Substitutions in an antibody Fv modelled against a DUF2147 domain-containing protein

The starting design is an antibody Fv set against a DUF2147 domain-containing protein from Alphaproteobacteria, where it lies mainly across strands. Every structure and outcome here comes from computer modelling, with nothing measured at the bench.

Target: MTAPLLAAFLAAAIPHGAAGGIYGTWSNPAGSVIVRTAPCGAAVCGRVVWASPKARDDAARKGGVRQLVGLELLRGYRATGPRRWEGRAFVPDLGDEFASQMVQTGPNQIEIEGCRFGGLVCKTQVWHRAVPPAQGRRR

Starting design: VH: QVQLQQSGAELMKPGASVKISCKATGYSSTLNFIEWVKQRPGHGLEWIGEILLRSGSTHYNEKFKGKATFTADKSSNTAYMQLSSLTSEDSAVYYCARLRTIDGRQYFYWGQGTSVTVSS VL: DIKMTQSPSSMYASLGERVTITCKASQDIGDLLNWFQQKPGKSPKTLIYRASNLEDGVPSRFSGSGSGQDYSLTISSLEYEDMGIYYCLQHSYSPATFGSGTKLEIK

Modelled complex:
């Protein structure tokens, strides 16, 4: 049991600074959304585990997203190197997904880039490792 | 279209330092590493390390720590590698390279190479 | 560090011959294995990415296969322009590591 999981983890790519690898919980720059990253098959995926009331309201009004918590924001990120992945990012306020790269630049920091129009227009966000607020972690 | 243009050949004395540049053109700013590779005649290719142009984040092959130092100027999309305390073993062609992934397709672009010769 | 054992170190082959070059990794590297060709005085040129995917503009006589620890580059019918040195590269683990190269000559 434990050996196959460890072997699969090691085969995927060992993040720089093993204790601060790609799996964990990450906050967007605004501090309004926290995403948990985890394996999804051979890829890395990220689901919202917490969002501020304003972020939930904005996602519903602007992007038609009725249930932001639990939504998969980071989709099918396959490794492209030891600290880098490529996949698709869903942007709740736009209600749409975009081609995306993700790079871990430190044990507590990742940079996520989303691009439109075949890579002509790109934006990058710096996300930091975070712990969801304690008030109602849905026990 | 991505192009990597490296600085010209260098003839150096032992003990000196040299700084090689690699300018990326034909692409907007993105999350891109510049890889550095050494090639000595008869010794194949060795990965020296990489630098992320956007943030200056670096990773070195342990073999080259203390020998190579990476810096970047993101306003000009230019990466630099400095080699210190040169010896004859540093005589090589040095390449910069860049991995770009677009919709699951990978493109590895290579600079033209910079020859460094360390004379006795 | 991942050791990439490339074989053969050199070979002679005839025009039209099938040529196979191998790389063995010291551990499972997944699919981040590339093949490059380098001609005298030139930069390396990518042939194969992700073990088996042909790079744009590379002739279809080139193919890559393998997984885990064992990888191969095959030229189905050798042509004169295929002379050069071939390298594999794993970039799943840091430091990225190359095979030692295979010099391919036409006899």
């Amino acid at each position: 049991m434990t050996a196959p999981l460890l072997a699969a983890f090691l085969a995927a790519a060992i993040p720089h600074g093993a204790a601060g690898g790609i799996y964990g919980t990450w906050s967007n720059p605004a501090g309004s959304v926290i995403v948990r990253t985890a394996p999804c098959g051979a890829a890395v995926c990220g689901r919202v585990v917490w969002a501020s009331p304003k972020a939930r309201d904005d996602a519903a009004r602007k992007g038609g997203v009725r249930q932001l918590v639990g939504l998969e924001l980071l989709r099918g990120y396959r490794a492209t190197g030891p600290r880098r992945w490529e996949g698709r990012a869903f942007v709740p306020d736009l209600g749409d997904e975009f081609a995306s790269q993700m790079v871990q630049t430190g044990p507590n920091q990742i940079e996520i880039e989303g691009c439109r129009f075949g890579g002509l227009v790109c934006k990058t966000q710096v996300w930091h490792r975070a712990v969801p607020p304690a008030q109602g972690r849905r026990r | 279209q991505v192009q990597l243009q490296q600085s010209g050949a260098e003839l150096m004395k032992p003990g000196a330092s040299v700084k090689i540049s690699c300018k990326a053109t034909g692409y907007s700013s993105t999350l891109n590493f510049i890889e550095w590779v050494k090639q000595r005649p008869g010794h194949g290719l060795e990965w020296i390390g990489e630098i992320l142009l956007r943030s200056g984040s670096t990773h070195y092959n342990e073999k080259f720590k203390g020998k190579a130092t990476f810096t970047a100027d993101k306003s000009s999309n230019t990466a630099y590698m400095q080699l210190s305390s040169l010896t004859s073993e540093d005589s090589a062609v040095y390449y910069c390279a860049r991995l770009r992934t677009i919709d699951g397709r990978q493109y590895f672009y290579w600079g033209q190479g910079t020859s460094v010769t360390v004379s006795s | 560090d991942i050791k990439m054992t490339q074989s053969p170190s050199s070979m002679y082959a005839s025009l039209g011959e099938r040529v196979t070059i191998t790389c063995k990794a010291s551990q499972d590297i997944g699919d981040l294995l590339n093949w490059f060709q380098q001609k005298p005085g030139k930069s390396p040129k990518t042939l194969i990415y992700r073990a088996s995917n042909l790079e744009d503009g590379v002739p279809s006589r080139f193919s890559g296969s393998g997984s885990g620890q064992d990888y191969s580059l095959t030229i189905s019918s050798l042509e004169y322009e295929d002379m050069g040195i071939y390298y594999c590269l794993q970039h799943s683990y840091s430091p990225a590591t190359f095979g030692s190269g295979t010099k391919l000559e036409i006899k």

Binder residues are marked HC (heavy chain) or LC (light chain), and unmarked residues are the target's. Numbering runs sequentially along each chain rather than by an antibody scheme.

HC Leu31 rests on the strands around Val103, HC Glu35 and HC Glu50 pair with Arg84, and CDR-H3 meets Glu86. The light chain covers the stretch from Arg78 to Pro82. Each round alters the reference, the best design so far, which is initially the starting design.

Round 1. What follows from changing LC tyrosine 93 to lysine, given that this CDR-L3 ring lies against Ile14?

Prediction: Binding is unchanged, and the reference stays. The lysine only grazes Pro82. Elsewhere HC Asp103 gains a salt bridge to Arg88, while LC Arg50 loses its hydrogen bond to the Ala79 backbone. The Ile14 contact appears dispensable.

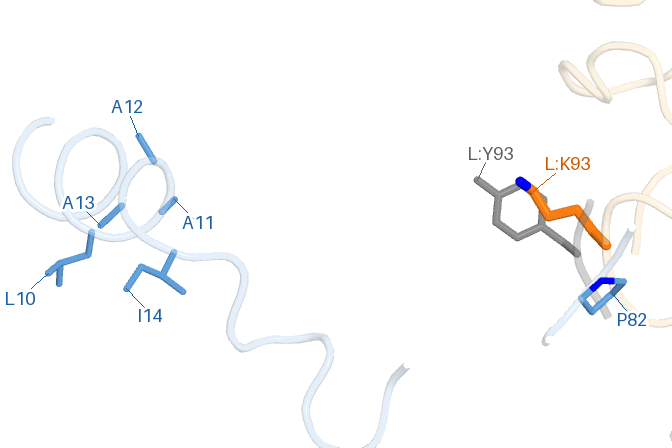
LC tyrosine 93 to lysine near Ile14 and Pro82, with the old side chain gray, the new one orange and target residues blue. Only one of the repeated predictions is pictured each time, with dashes for its possible hydrogen bonds; the text follows the consensus of the predictions, so the two can differ.

Round 2. HC Phe33 in CDR-H1 presses on Arg84 and Val103, and LC Tyr93 on Ile14. What happens with HC phenylalanine 33 to leucine plus LC tyrosine 93 to isoleucine?

Prediction: The pair is computed to be highly unfavorable and is dropped. The model cannot place the binder reliably, leaving no new contacts to interpret. Since LC position 93 tolerated lysine, suspicion falls on losing the HC Phe33 ring, though neither substitution is tested alone.

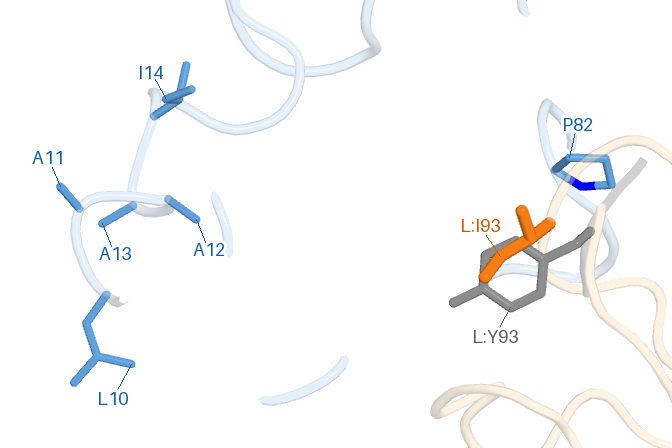
LC tyrosine 93 to isoleucine, shown with Ile14 and Pro82.

Round 3. How does the complex respond to LC serine 94 to aspartate, at a CDR-L3 position touching Pro82?

Prediction: The substitution is predicted to stabilize the complex and enters the reference. The aspartate keeps the Pro82 contact and adds a salt bridge to Arg83, so charge pairing with this target loop is the likely benefit. HC Ser28 also gains hydrogen bonds to the Gly119 and Leu120 backbone.

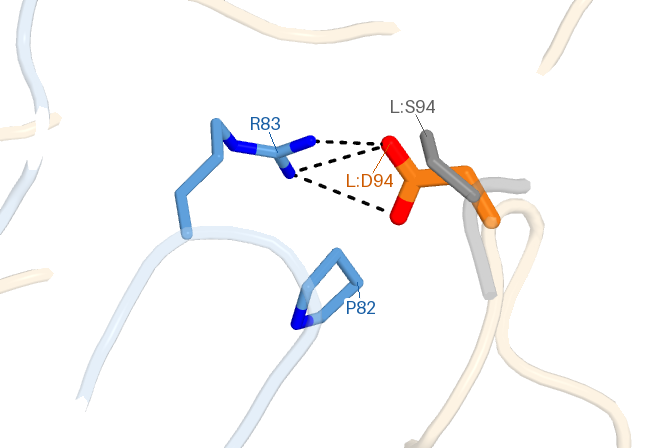
LC serine 94 to aspartate beside Pro82 and Arg83.

Round 4. HC Leu31 contacts Gln101, Val103, Glu111, Glu113 and Thr124, while HC Arg54 in CDR-H2 forms a salt bridge with Glu111 and touches Thr124. What comes of HC leucine 31 to phenylalanine with HC arginine 54 to serine?

Prediction: Predicted binding is improved, and both are carried forward. The phenylalanine covers the same patch, its backbone hydrogen bond moving from Glu113 to Gln101, and the serine hydrogen-bonds to Glu111. HC Leu52 now reaches Val103 and HC Arg100 pairs with Glu113, although the HC Ser28 bonds disappear. A flat ring may suit this strand surface, but the credit belongs to the pair.

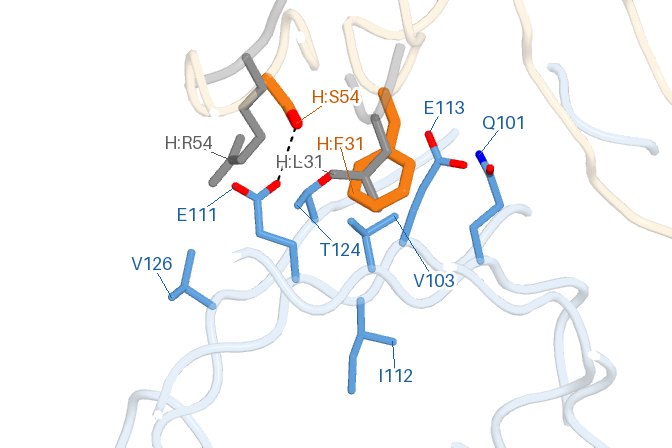
HC leucine 31 to phenylalanine and HC arginine 54 to serine, with Gln101, Val103, Glu111, Glu113 and Thr124.

Round 5. What is the effect of HC tyrosine 27 to glycine together with LC aspartate 94 to serine? The CDR-H1 tyrosine has no lasting target contact, and the aspartate meets Pro82 and Arg83.

Prediction: Computed binding is sharply reduced, so neither is kept. The serine retains Pro82 but gives up the salt bridge, and CDR-H3 loses contacts with Thr80, Ala99 and Gln101. Undoing round 3 probably costs something, and the glycine, also out of contact, may loosen CDR-H1.

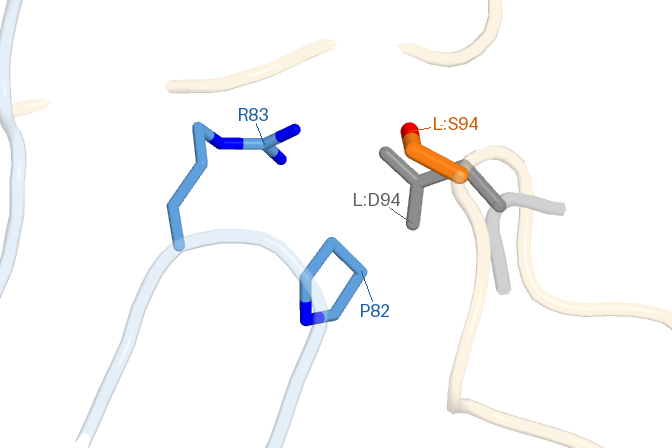
LC aspartate 94 to serine beside Pro82 and Arg83.

Round 6. HC Asp103 in CDR-H3 pairs with Arg88, touches Ala99 and hydrogen-bonds through its backbone to Glu86. What does HC aspartate 103 to asparagine do?

Prediction: Modelled binding holds level, and the aspartate stays. Asparagine keeps the backbone bond and offers Arg88 a hydrogen bond in place of the salt bridge, suggesting that the charge is optional.

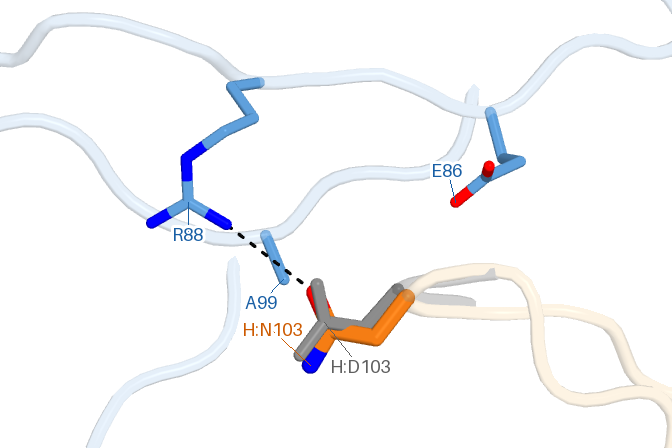
HC aspartate 103 to asparagine among Glu86, Arg88 and Ala99.

Round 7. What about HC threonine 101 to tryptophan, where the CDR-H3 threonine sits against Thr80 and Glu86?

Prediction: The substitution is computed to be neutral and is not adopted. Tryptophan keeps both contacts and adds packing and a backbone hydrogen bond with Gln101. Neighboring HC Ile102 loses Gln101, so gain and loss may cancel.

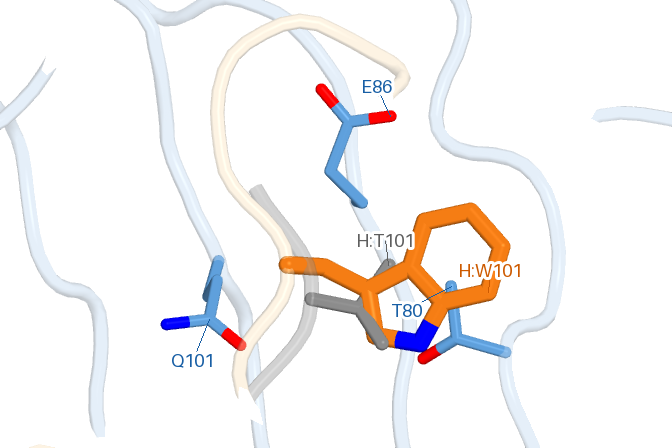
HC threonine 101 to tryptophan with Thr80, Glu86 and Gln101.

Round 8. HC Leu52 in CDR-H2 leans on Val103, and HC Thr101 on Thr80 and Glu86. How does HC leucine 52 to threonine fare alongside HC threonine 101 to glycine?

Prediction: Together they are predicted to destabilize the complex severely, and the reference stands. The new threonine just brushes Arg84, and the glycine hardly reaches Glu86. Salt bridges from HC Glu35 to Arg84 and HC Arg100 to Glu113 vanish, and HC Arg100 approaches the like-charged Arg84. Lost packing at either site could be responsible.

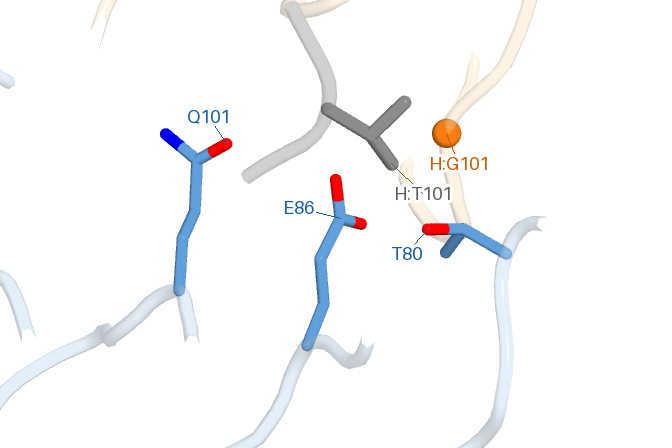
HC threonine 101 to glycine with Thr80, Glu86 and Gln101.

Round 9. What results from combining HC phenylalanine 33 to leucine, at the Arg84 and Val103 contact, with HC threonine 101 to glycine, at Thr80 and Glu86?

Prediction: Predicted binding is greatly reduced, and both are discarded. The binder shifts, the leucine holds Arg84 but misses Val103, and the glycine makes little contact. HC Arg100 again leaves Glu113 for the vicinity of Arg84. That movement accompanies both glycine variants, hinting that HC position 101 needs a side chain to steady the loop, although the leucine may also contribute.

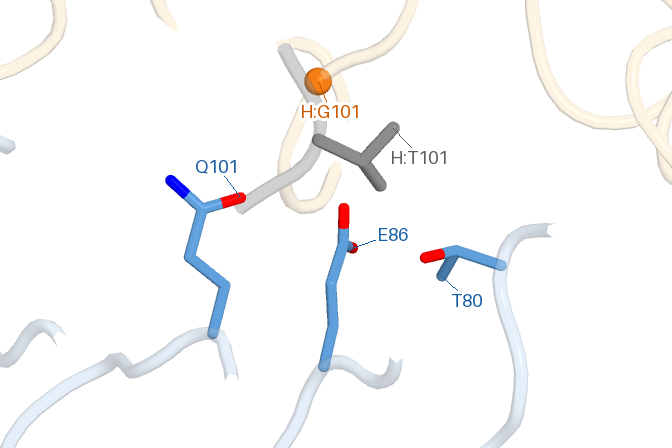
HC threonine 101 to glycine near Thr80, Glu86 and Gln101.

Round 10. HC Ser29 hydrogen-bonds to Glu113, and HC Glu35 forms a salt bridge with Arg84. What follows from HC serine 29 to glycine and HC glutamate 35 to histidine, both in CDR-H1?

Prediction: The combination is computed to be very unfavorable and is set aside. The glycine loses Glu113, though HC Thr30 takes over that bond, and the histidine scarcely meets Arg84. Contacts with Val103 and Glu111 also thin out. The uncompensated loss of the acid is a plausible cause, but it is not isolated.

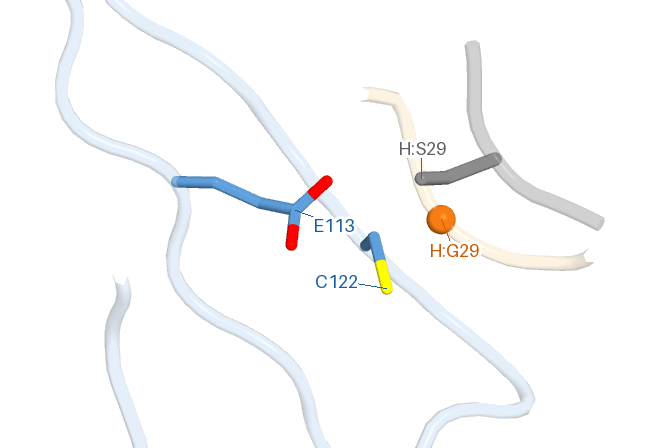
HC serine 29 to glycine near Glu113 and Cys122.

Round 11. HC Glu50 in CDR-H2 forms salt bridges with Arg83 and Arg84. What is expected of HC glutamate 50 to glutamine?

Prediction: This substitution alone is predicted to destabilize the complex greatly, so glutamate remains. Glutamine manages only a hydrogen bond to Arg83, and HC Ile102 loses Ala99, Gln101 and Cys115. Because the side chains are similar in size, the negative charge is probably what matters.

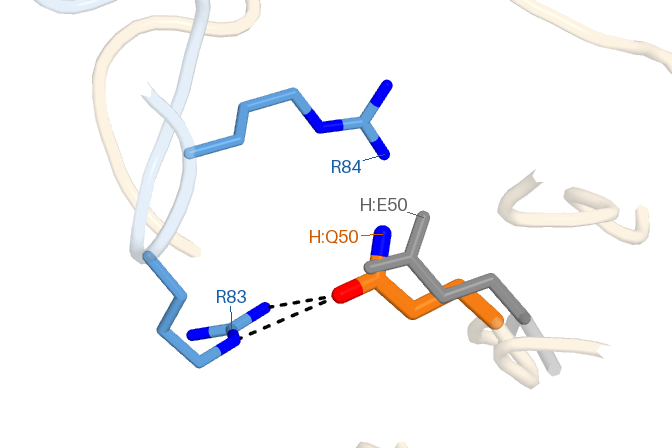
HC glutamate 50 to glutamine facing Arg83 and Arg84.

Round 12. HC Thr101 touches Thr80 and Glu86, while HC Ile102 lies along Ala99, Ser100, Gln101 and Cys115. What happens with HC threonine 101 to tryptophan plus HC isoleucine 102 to leucine?

Prediction: The pair is computed to be favorable, and both join the reference. Tryptophan adds Gln101 as before, leucine concentrates on Cys115, and LC His91 gains Pro82. Tryptophan alone was neutral, so the leucine appears to matter, either by itself or by accommodating the larger ring.

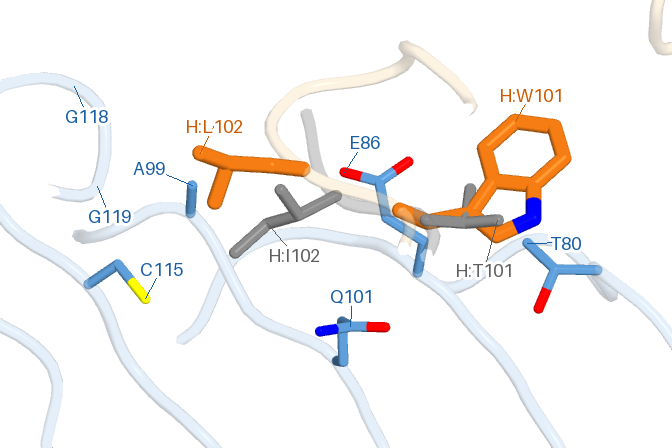
HC threonine 101 to tryptophan and HC isoleucine 102 to leucine, with Thr80, Glu86, Ala99, Gln101 and Cys115.

Round 13. How does HC histidine 59 to lysine play out, when this CDR-H2 histidine both lies against Arg83 and hydrogen-bonds to it?

Prediction: Modelled binding is reduced, and the histidine stays. Lysine brings a positive charge close to Arg83, which loses its salt bridge with HC Glu50. Repulsion is the likely explanation.

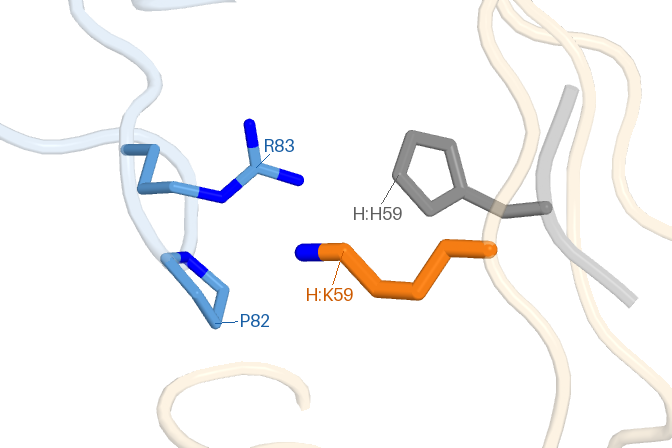
HC histidine 59 to lysine near Pro82 and Arg83.

Round 14. HC Asp103 meets Arg88 and Ala99, while LC Arg50 in CDR-L2 touches the like-charged Arg78 and bonds to the Ala79 backbone. What comes of HC aspartate 103 to serine with LC arginine 50 to valine?

Prediction: Computed binding is essentially unchanged, as is the reference. The serine backbone bonds to Glu86, the valine makes no persistent contact, and HC Glu35 loses its salt bridge to Arg84. Relief of repulsion may offset the lost interactions.

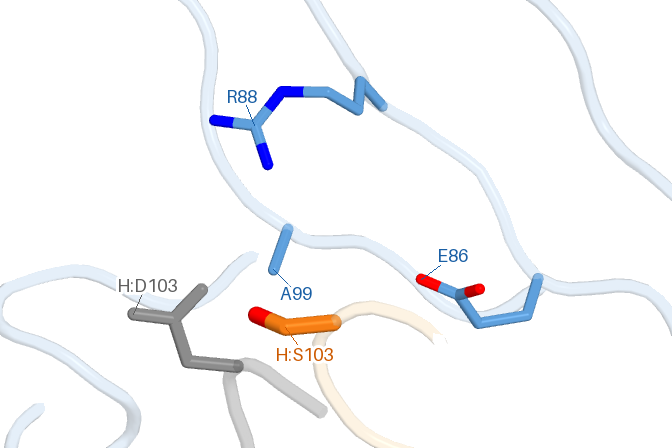
HC aspartate 103 to serine among Glu86, Arg88 and Ala99.

Round 15. HC Ser55 in CDR-H2 hydrogen-bonds to Glu111, and LC Ser92 in CDR-L3 skims Pro82. What is the effect of HC serine 55 to arginine with LC serine 92 to arginine?

Prediction: The pair is predicted to destabilize the complex and is not retained. HC Arg55 lies against Glu111 and forms a salt bridge, while LC Arg92 only grazes Ala79, Gly81 and Pro82. These contacts do not explain the decline.

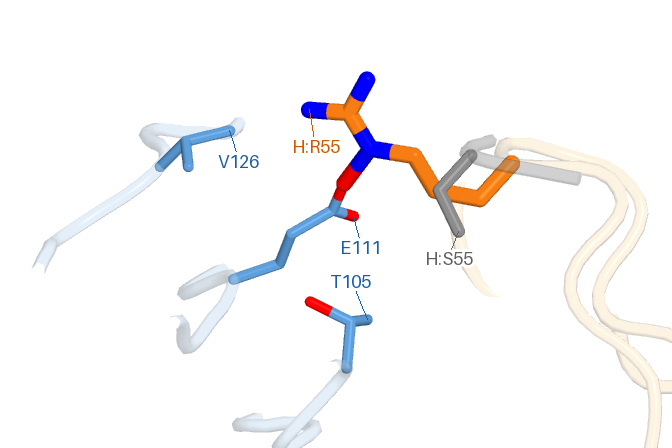
HC serine 55 to arginine with Thr105, Glu111 and Val126.

The best design overall comes from round 12 and carries HC Phe31, HC Ser54, HC Trp101, HC Leu102 and LC Asp94. Its predicted binding is much improved over the start, and its interface is modelled with confidence.

Final design: VH: QVQLQQSGAELMKPGASVKISCKATGYSSTFNFIEWVKQRPGHGLEWIGEILLSSGSTHYNEKFKGKATFTADKSSNTAYMQLSSLTSEDSAVYYCARLRWLDGRQYFYWGQGTSVTVSS VL: DIKMTQSPSSMYASLGERVTITCKASQDIGDLLNWFQQKPGKSPKTLIYRASNLEDGVPSRFSGSGSGQDYSLTISSLEYEDMGIYYCLQHSYDPATFGSGTKLEIK

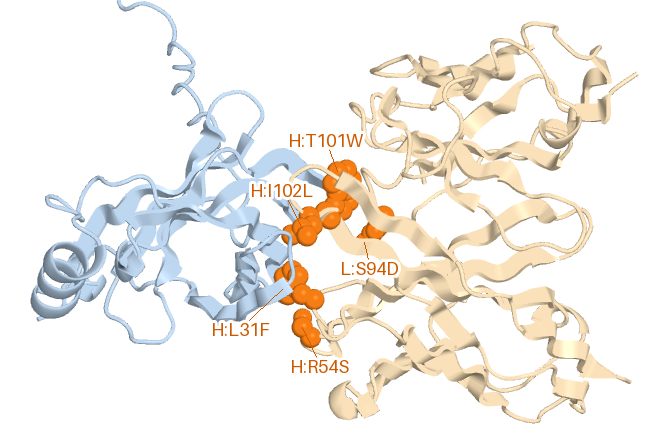
The whole final complex, with the target pale blue, the binder pale orange and side chains that differ from the start as orange spheres.

The predictions favor acids facing Arg83 and Arg84, most clearly HC Glu50 and LC Asp94, with weaker evidence for HC Glu35. At HC position 59 they prefer histidine to lysine. Around Val103 they favor aromatic or hydrophobic packing from HC Phe31, HC Phe33 and HC Leu52, with small polar HC Ser54 and HC Ser55 beside Glu111, although these preferences rest on paired substitutions. In CDR-H3, HC Trp101 works best with HC Leu102 against Cys115, while HC position 103 and LC position 93 tolerate some variety. The predictions argue against neutralizing HC Glu50 or placing positive charge beside Arg83, and more tentatively against shrinking HC Phe33 or putting glycine at HC position 101.